# Designing a nanobody against an inorganic diphosphatase

The target is an inorganic diphosphatase from Acidobacteriota, an enzyme that splits pyrophosphate into phosphate.

Target sequence: MEKKALADPSRIQPYDESGTLQVVIETPKGSRNKYAFDHARAVIVLKKVLPSGMVFPFDFGFVPSTLAEDGDPIDVLVLMDEPAFPSCVLEARIIGVIEGEDVLEGGGTQRNDRLVAVAMMSDAYEDVGSVADLPAQLLRSIEQFFSNYPKVLSGKAYNLLGTKGILEANTLIKSAQRLYSDRPSAH

The binder is a 122-residue nanobody (VHH), numbered sequentially along its chain rather than by an antibody scheme.

Starting sequence: QVQLQESGGGLVQAGGSLRLSCAASGNINGVYFEGWYRQAPGKERELVAGIIGGVLTIYADSVKGRFTISRDNAKNTVYLQMNSLKPEDTAVYYCAVLTLEIGEEPSWTDYWGQGTQVTVSS

Modelled complex:
């Protein structure tokens, strides 16, 4: 008899049959705790605790069955008014991408872009079609969180390159799907 | 397959107006986004204006109040009316469309026109 894990993202496609993005939530809105999915053990683990006063501004997770150049699935920030729970799968529509790069030891950089999406089941952001529709202060606070976040977690600098719209976000997802499909066999 | 044909670019003095057109042909079902991007020399391509879901219009902050996007459903044509043009608006303007094809393997596909030059002299 097969033992079932809470979630197995390897069985989830990036899009559902309707073409809507599927997101596995790791860290809920408002959390000081950074949770992450441990793909080897197929469970959610506590990775870090943010300093007092610093919380995730919205739900943060990943698009399953994608691969970024850093070897992880593509990250996504999901806008809705109530937090989901870790390992929740939800459908979202993409509204843009926060583009940036990690500063590596030795002086080089590596792209680390993060999708921005709206949860389909929530009506809180139903009138938002693009990051251009967000209040400017809200967008700036999200950008500031991700500019500071890597420094807090790992001491790494992060260079924000800008926030782009849905066509640029689509390009990122397509590249990540191709990298995933082209990945070396798992052995 | 979607084919996009831009027209209406050119040279204009600051304060002038131009109207860009983007005619779409081919299999135009499933259009989610249609609109305009621009790219100035040495800069990344940026959104100018768009229509999402046939209803929601969006504009870059730099063009709000000066540019108006509209569409003619009968002609499958999207227009960009550009008023009060500034030298900073000089760029190649690209029509762009994003389509969704549903099915066993749904796909989002972007299509781009060839671009039309807009030059605003001072």
């Amino acid at each position: 008899m097969e033992k079932k894990a809470l979630a197995d993202p390897s069985r989830i496609q990036p899009y559902d049959e309707s073409g809507t993005l599927q997101v596995v939530i790791e860290t809920p809105k408002g959390s000081r705790n950074k949770y992450a999915f441990d793909h080897a053990r197929a469970v959610i683990v506590l990775k870090k605790v943010l300093p007092s006063g610093m919380v995730f501004p919205f739900d943060f997770g990943f698009v399953p069955s994608t691969l970024a150049e850093d070897g992880d699935p593509i990250d996504v920030l999901v806008l809705m008014d109530e937090p989901a729970f870790p390992s929740c799968v939800l459908e979202a529509r993409i509204i843009g991408v926060i583009e940036g790069e990690d500063v590596l030891e030795g002086g080089g950089t590596q792209r680390n872009d993060r999708l921005v999406a709206v949860a389909m089941m929530s009506d809180a952001y139903e009138d938002v079609g693009s990051v251009a529709d967000l209040p400017a202060q809200l967008l700036r606070s999200i950008e500031q969180f991700f500019s500071n976040y890597p420094k807090v977690l790992s001491g790494k600098a992060y260079n924000l390159l800008g926030t782009k719209g849905i066509l640029e976000a689509n390009t990122l997802i397509k590249s990540a799907q191709r990298l995933y499909s082209d990945r070396p066999s798992a052995h | 397959q979607v084919q996009l044909q831009e027209s209406g670019g050119g040279l204009v003095q600051a304060g002038g107006s131009l109207r860009l057109s983007c005619a779409a042909s081919g299999n135009i079902n499933g259009v989610y986004f249609e609109g305009w991007y621009r790219q100035a020399p040495g800069k990344e391509r940026e959104l100018v204006a768009g229509i999402i879901g046939g209803v929601l219009t969006i504009y870059a902050d730099s063009v709000k109040g000066r540019f108006t996007i509209s569409r003619d459903n009968a002609k499958n044509t999207v227009y960009l009316q550009m008023n009060s043009l500034k030298p900073e608006d000089t760029a190649v303007y690209y029509c762009a469309v994003l389509t969704l094809e549903i099915g066993e393997e749904p796909s989002w596909t972007d299509y781009w026109g060839q671009g039309t030059q807009v030059t605003v002299s001072s």

The target's site includes an acidic loop from Gln13 to Gly19, a second loop from Glu126 to Ser130, the strand residues Arg93 and Ile94, and a helical face from Ile166 to Gln177. Nothing here has been assayed: structures and effects on binding are all computed. Each design adds mutations to the baseline, the best design so far.

## CDR3 and the acidic loop

The first design has isoleucine in place of Pro106, which rests against the target's Glu17 and Gly19. The model reports greatly impaired binding. It finds no reliable pose, perhaps because CDR3 depends on the bend that proline imposes.

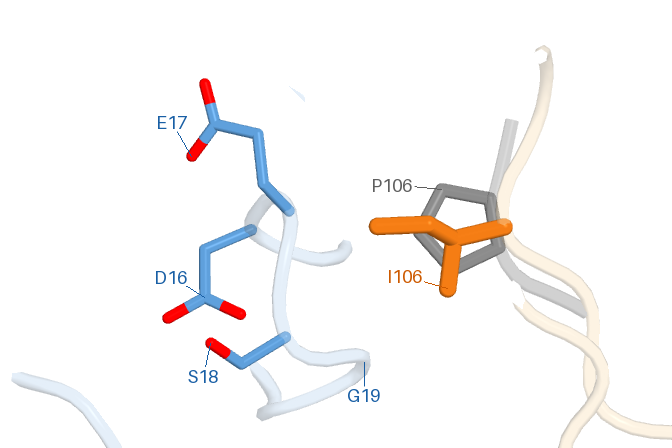
Isoleucine in place of Pro106 near target residues Asp16 to Gly19, with the old side chain gray, the new one orange and the target's residues blue. The close-ups each come from a single predicted structure, whose polar contacts are dashed; the discussion ignores those that don't recur across predictions.

The next design combines threonine in place of Ala96, leucine in place of Ile102 and alanine in place of Pro106. The old residues respectively graze the target's Leu167, contact Ser18 and lie against Glu17 and Gly19. Against the baseline, the variant is predicted to bind far more weakly. Its placement is uncertain, and no single mutation can be blamed.

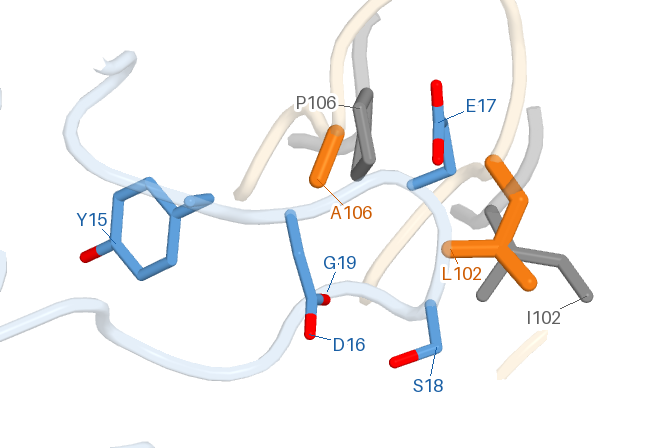
Alanine in place of Pro106 and leucine in place of Ile102, near target residues Tyr15 to Gly19.

Phenylalanine in place of Leu100 changes a side chain that sits on the target's Gly19. This is likely a large setback. No dependable complex emerges. Glycine lets a neighbor approach the backbone closely, and a rigid ring may not fit where leucine does.

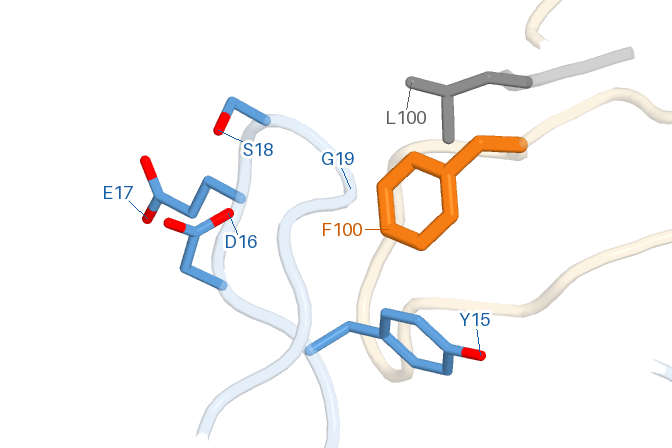
Phenylalanine in place of Leu100, near target residues Tyr15 to Gly19.

## CDR1, CDR2 and their neighbors

Proline in place of Leu56 comes with phenylalanine in place of Ala96. Leu56 brushes the target's Asp127, Val128, Gly129 and Asp133, while Ala96 just reaches Leu167. Built from the baseline, this variant is predicted to be much the weaker binder. The model cannot place it confidently. Proline could distort CDR2, or the ring could crowd its surroundings.

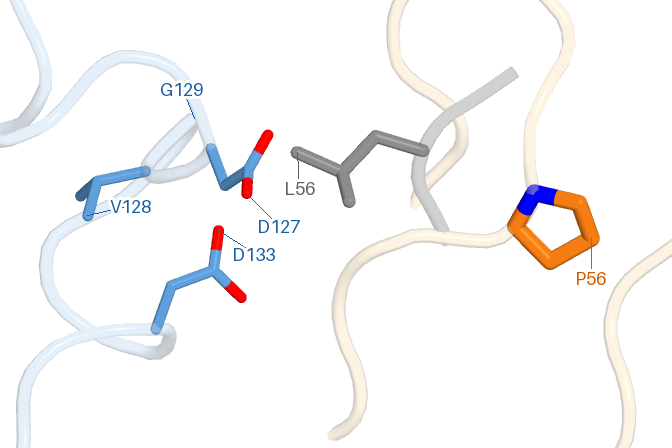
Proline in place of Leu56, laid onto the baseline pose near target Asp127, Val128, Gly129 and Asp133.

Another design has aspartate in place of Phe33, which contacts the target's Leu167, and threonine in place of Ile102, which contacts Ser18. The computed result is a large loss of binding relative to the baseline. No pose is well defined. A charge against leucine is plausibly costly, though its effect cannot be separated from the threonine's.

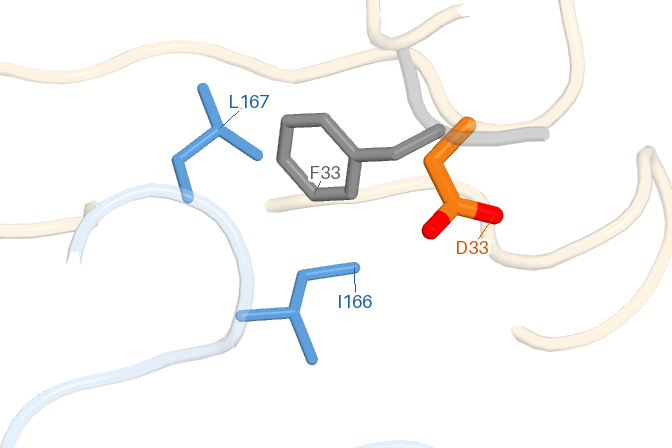
Aspartate in place of Phe33, laid onto the baseline pose near target Ile166 and Leu167.

Tryptophan in place of Ile58 is paired with leucine in place of Pro106. Ile58 lies on the target's Ser130, and Pro106 on Glu17 and Gly19. Predicted binding is far worse than the baseline's. The complex is unresolved, and either the indole's bulk or the loss of proline could be responsible.

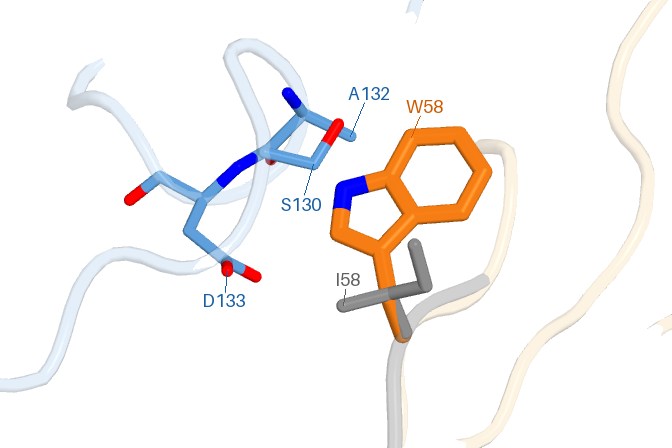
Tryptophan in place of Ile58, laid onto the baseline pose near target Ser130, Ala132 and Asp133.

The next design has alanine in place of Tyr32, serine in place of Leu56 and leucine in place of Ile58. Tyr32 skims the target's Arg93 and Ile166, Leu56 skims the second loop and Asp133, and Ile58 meets Ser130. The model reports severely impaired binding. It settles on no pose. Shrinking two side chains may remove useful surface, even where contact is light.

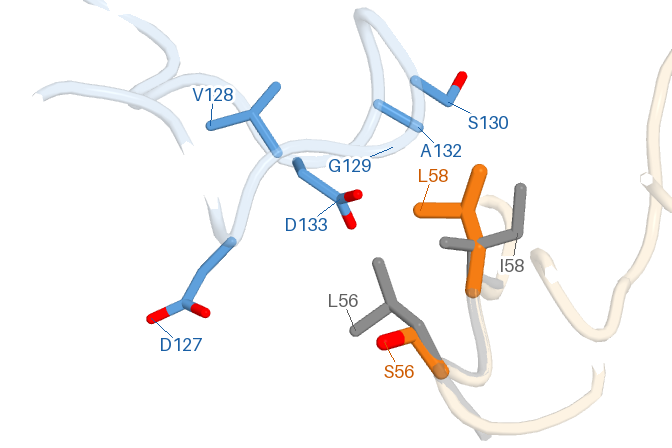
Leucine in place of Ile58 and serine in place of Leu56, laid onto the baseline pose near target Asp127 to Ser130 and Asp133.

Leucine in place of Phe33 keeps a hydrophobic residue opposite the target's Leu167. Compared with the baseline, the variant is predicted to bind far more weakly. It has no trustworthy pose, suggesting that the ring's size or flat shape matters as well as its hydrophobicity.

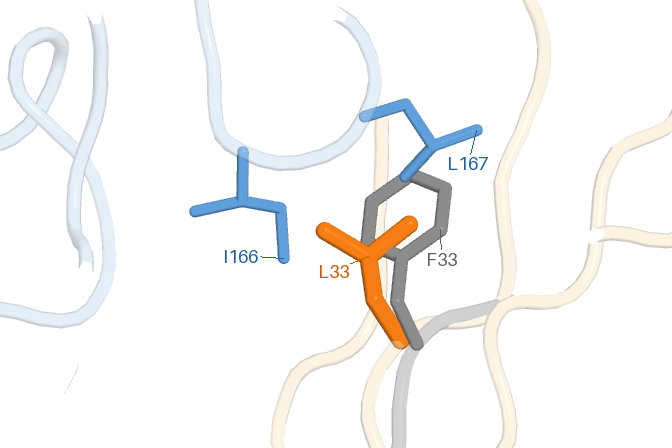
Leucine in place of Phe33, laid onto the baseline pose near target Ile166 and Leu167.

## The middle of CDR3

Lysine in place of Ile102 puts a positive charge at a position touching the target's Ser18. This is likely a large improvement, and it becomes the baseline. Lys102 still touches Ser18, so the contacts do not explain the gain. One possibility is attraction to the target's nearby Asp16 and Glu17, although no salt bridge appears.

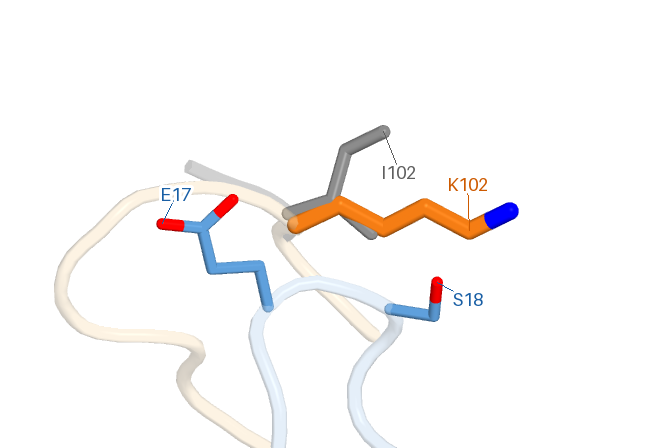
Lysine in place of Ile102, near target Glu17 and Ser18.

Histidine in place of Glu104 accompanies asparagine in place of Pro106. Glu104 grazes the target's Glu17, and Pro106 now lies against Tyr15 and Gly19. Built on the Lys102 baseline, this variant is predicted to be the stronger binder, and both mutations are kept.

His104 makes no lasting contact, but Asn106 hydrogen-bonds to the backbone of the target's Asp16 and, through its own backbone, to Gln177. The pose shifts: the binder's Tyr32 gains contact with Arg93 and a hydrogen bond to the Ile94 backbone, and its Ile58 reaches Gly129. The binder also loses Tyr37's hydrogen bond to Glu168, Glu44's salt bridge with Lys164 and Lys102's contact with Ser18. New hydrogen bonds, which the hydrophobic replacements for proline could not make with their side chains, may contribute. So may removing an acid near the acidic loop.

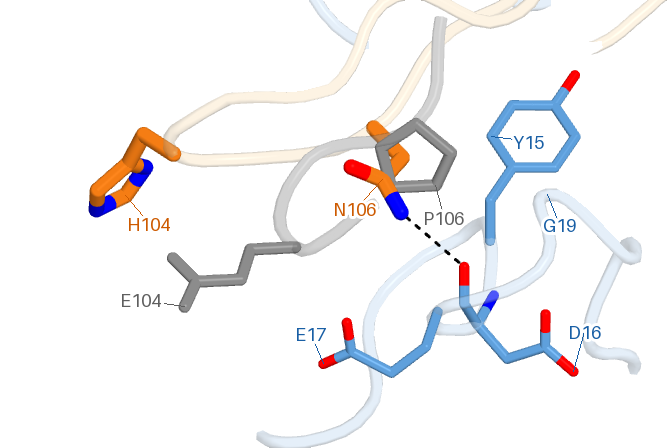
Asparagine in place of Pro106 and histidine in place of Glu104, near target Tyr15, Asp16, Glu17 and Gly19.

## CDR2 and the flanks of CDR3

This design has valine in place of Ile52, leucine in place of Ile58 and phenylalanine in place of Trp108. Ile52 contacts the target's Gly129 and Ile166, and Ile58 contacts Gly129 and Ser130. Trp108 covers Tyr15 and Gly19, hydrogen-bonding to the Gly19 backbone and, through its own backbone, to Asn170. The computed result is a gain in binding over the baseline, and all three mutations carry forward.

Only the hydrogen bond to Gly19 is lost at these positions. Elsewhere, the binder's Tyr32, Phe33 and Leu56 gain contacts with the target's Ile94, Ile166 and Gly129, respectively. Trimmer side chains may let the surfaces settle closer, but the credit cannot be divided.

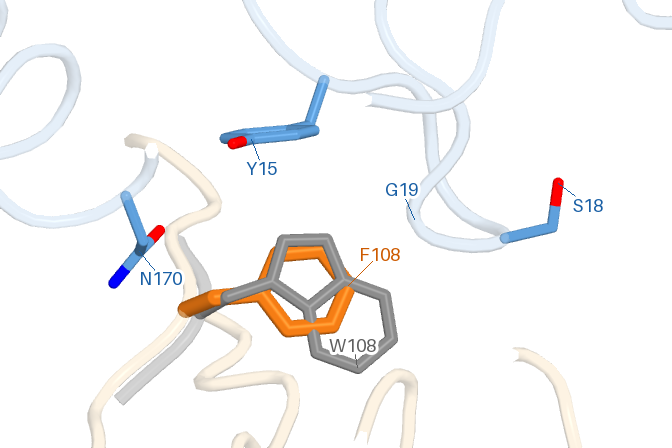
Phenylalanine in place of Trp108, near target Tyr15, Ser18, Gly19 and Asn170.

Tyrosine in place of Val52 comes with lysine in place of Ala96. Val52 sits against the target's Gly129 and Ile166, and Ala96 lightly touches Leu167. Predicted binding is far worse than the baseline's. No credible pose remains. The ring may overfill the space, or the lysine may bring charge too near a hydrophobic patch.

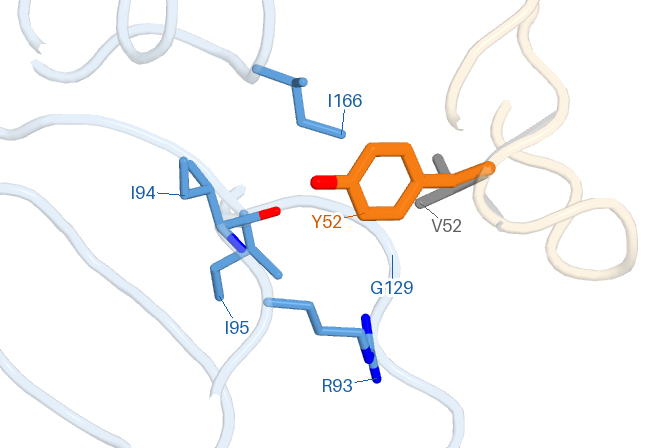
Tyrosine in place of Val52, laid onto the baseline pose near target Arg93, Ile94, Gly129 and Ile166.

Asparagine in place of Leu56 is joined by glutamine in place of Asn106. Leu56 rests on the target's Asp127 and Gly129, while Asn106 hydrogen-bonds to Asp16 and Gln177. The model reports greatly impaired binding. The pose is uncertain. Lost nonpolar contact at 56 or an amide that reaches too far at 106 could each account for this.

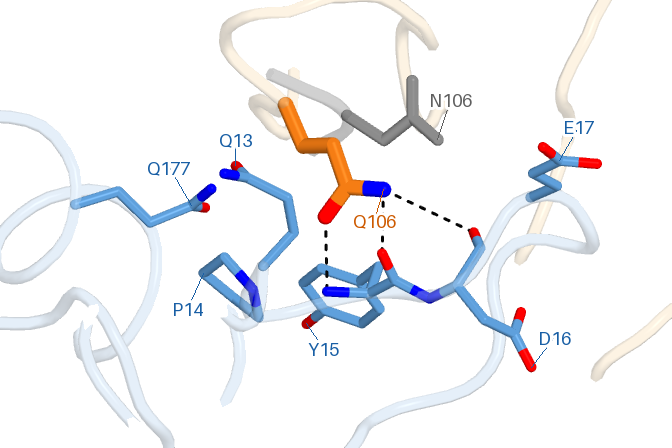
Glutamine in place of Asn106, near target residues Gln13 to Glu17 and Gln177.

## Along the target's helix

Leucine in place of Phe33 returns on the current baseline, where the ring contacts both the target's Ile166 and Leu167. The variant is predicted to bind far more weakly than the baseline. Again the model cannot place it, consistent with a need for the ring in both settings.

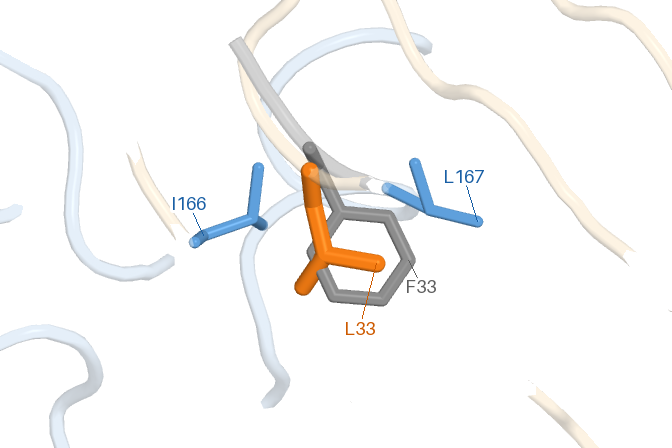
Leucine in place of Phe33, laid onto the baseline pose near target Ile166 and Leu167.

Valine in place of Thr109 changes a residue that hydrogen-bonds to the target's Lys174. This is likely a large setback. No convincing complex forms in the model. Valine has nearly threonine's shape but lacks its hydroxyl, which points to that polar group as the important feature.

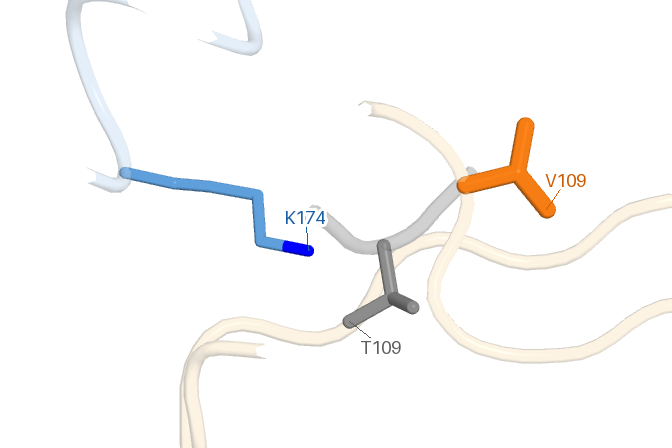
Valine in place of Thr109, near target Lys174.

Isoleucine in place of Leu98 is paired with tyrosine in place of Phe108. Leu98 contacts the target's Leu167 and Asn170. Phe108 covers Tyr15 and Gly19, with its backbone hydrogen-bonded to Asn170. Built from the baseline, this variant is predicted to be the weaker binder.

Tyr108 keeps those contacts and restores a hydrogen bond to the Gly19 backbone, but Ile98 only skims the target's Ile166, Leu167 and Asn170. The binder's Asp110 gains contact with Leu167, while its Phe33 loses Leu167 and its Tyr32 loses Arg93. Looser packing may outweigh the added bond, though neither mutation is tested alone.

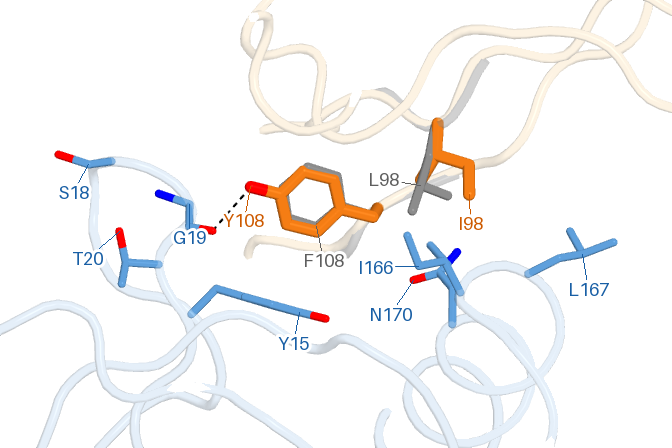
Tyrosine in place of Phe108 and isoleucine in place of Leu98, near target Tyr15, Gly19, Ile166, Leu167 and Asn170.

Isoleucine in place of Phe33 puts a branched side chain where the ring meets the target's Ile166 and Leu167. The computed result is a large loss of binding relative to the baseline. Ile33 retains only Ile166, and the binder's Tyr32 loses its packing on Arg93 and Ile94 and its hydrogen bond. The binder's Asn106 gains contact and a hydrogen bond with Tyr15, evidently without compensating. The ring may both cover the helix and position its neighbor.

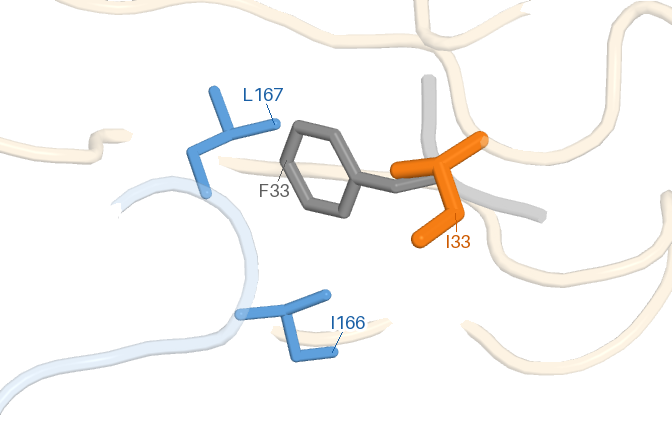
Isoleucine in place of Phe33, near target Ile166 and Leu167.

Isoleucine in place of Tyr32 alters a residue that contacts the target's Arg93, Ile94 and Ile166 and hydrogen-bonds to the Ile94 backbone. Predicted binding is far worse than the baseline's. No reliable pose is found, probably because isoleucine offers neither tyrosine's reach nor its hydroxyl.

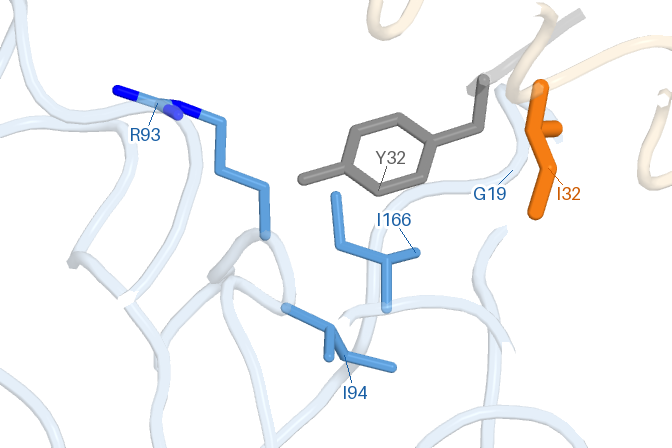
Isoleucine in place of Tyr32, near target Arg93, Ile94 and Ile166.

## The interface as a whole

The best design carries Val52, Leu58, Lys102, His104, Asn106 and Phe108. It is predicted to bind far better than the starting nanobody, and its modelled interface is confident.

Final sequence: QVQLQESGGGLVQAGGSLRLSCAASGNINGVYFEGWYRQAPGKERELVAGIVGGVLTLYADSVKGRFTISRDNAKNTVYLQMNSLKPEDTAVYYCAVLTLEKGHENSFTDYWGQGTQVTVSS

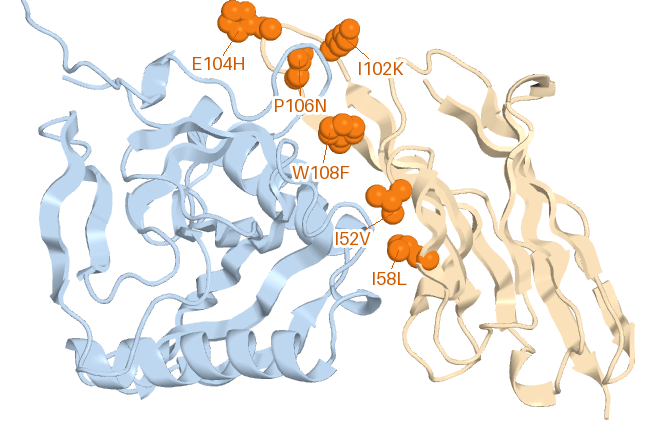
The final complex, with the target pale blue, the binder pale orange and side chains that differ from the start as orange spheres.

The predictions favor hydrophobic cover for the target's Ile166 and Leu167, supplied by the binder's Phe33 with Tyr37, Val52, Leu98 and Trp112. Position 33 appears to need its aromatic ring, and position 32 a tyrosine that reaches the target's strand. Against the second loop, they favor moderate aliphatic side chains at binder positions 52, 56 and 58.

At the acidic loop, the favored binder has Leu100 on the target's Gly19, Phe108 over Tyr15 and Gly19, and Asn106 bonded to the Asp16 backbone. Lysine is favored at 102, despite ending without a steady contact. Along the helix, the binder's Thr109 hydrogen-bonds to Lys174 and its Glu105 to Gln177.

The predictions argue against aliphatic replacements for Tyr32 or Phe33, a ring at 100, and loss of the hydroxyl at 109. They also disfavor designs with larger residues at 96, aromatic bulk at 52 or 58, or polar residues at 56, although those mutations appear only in combinations.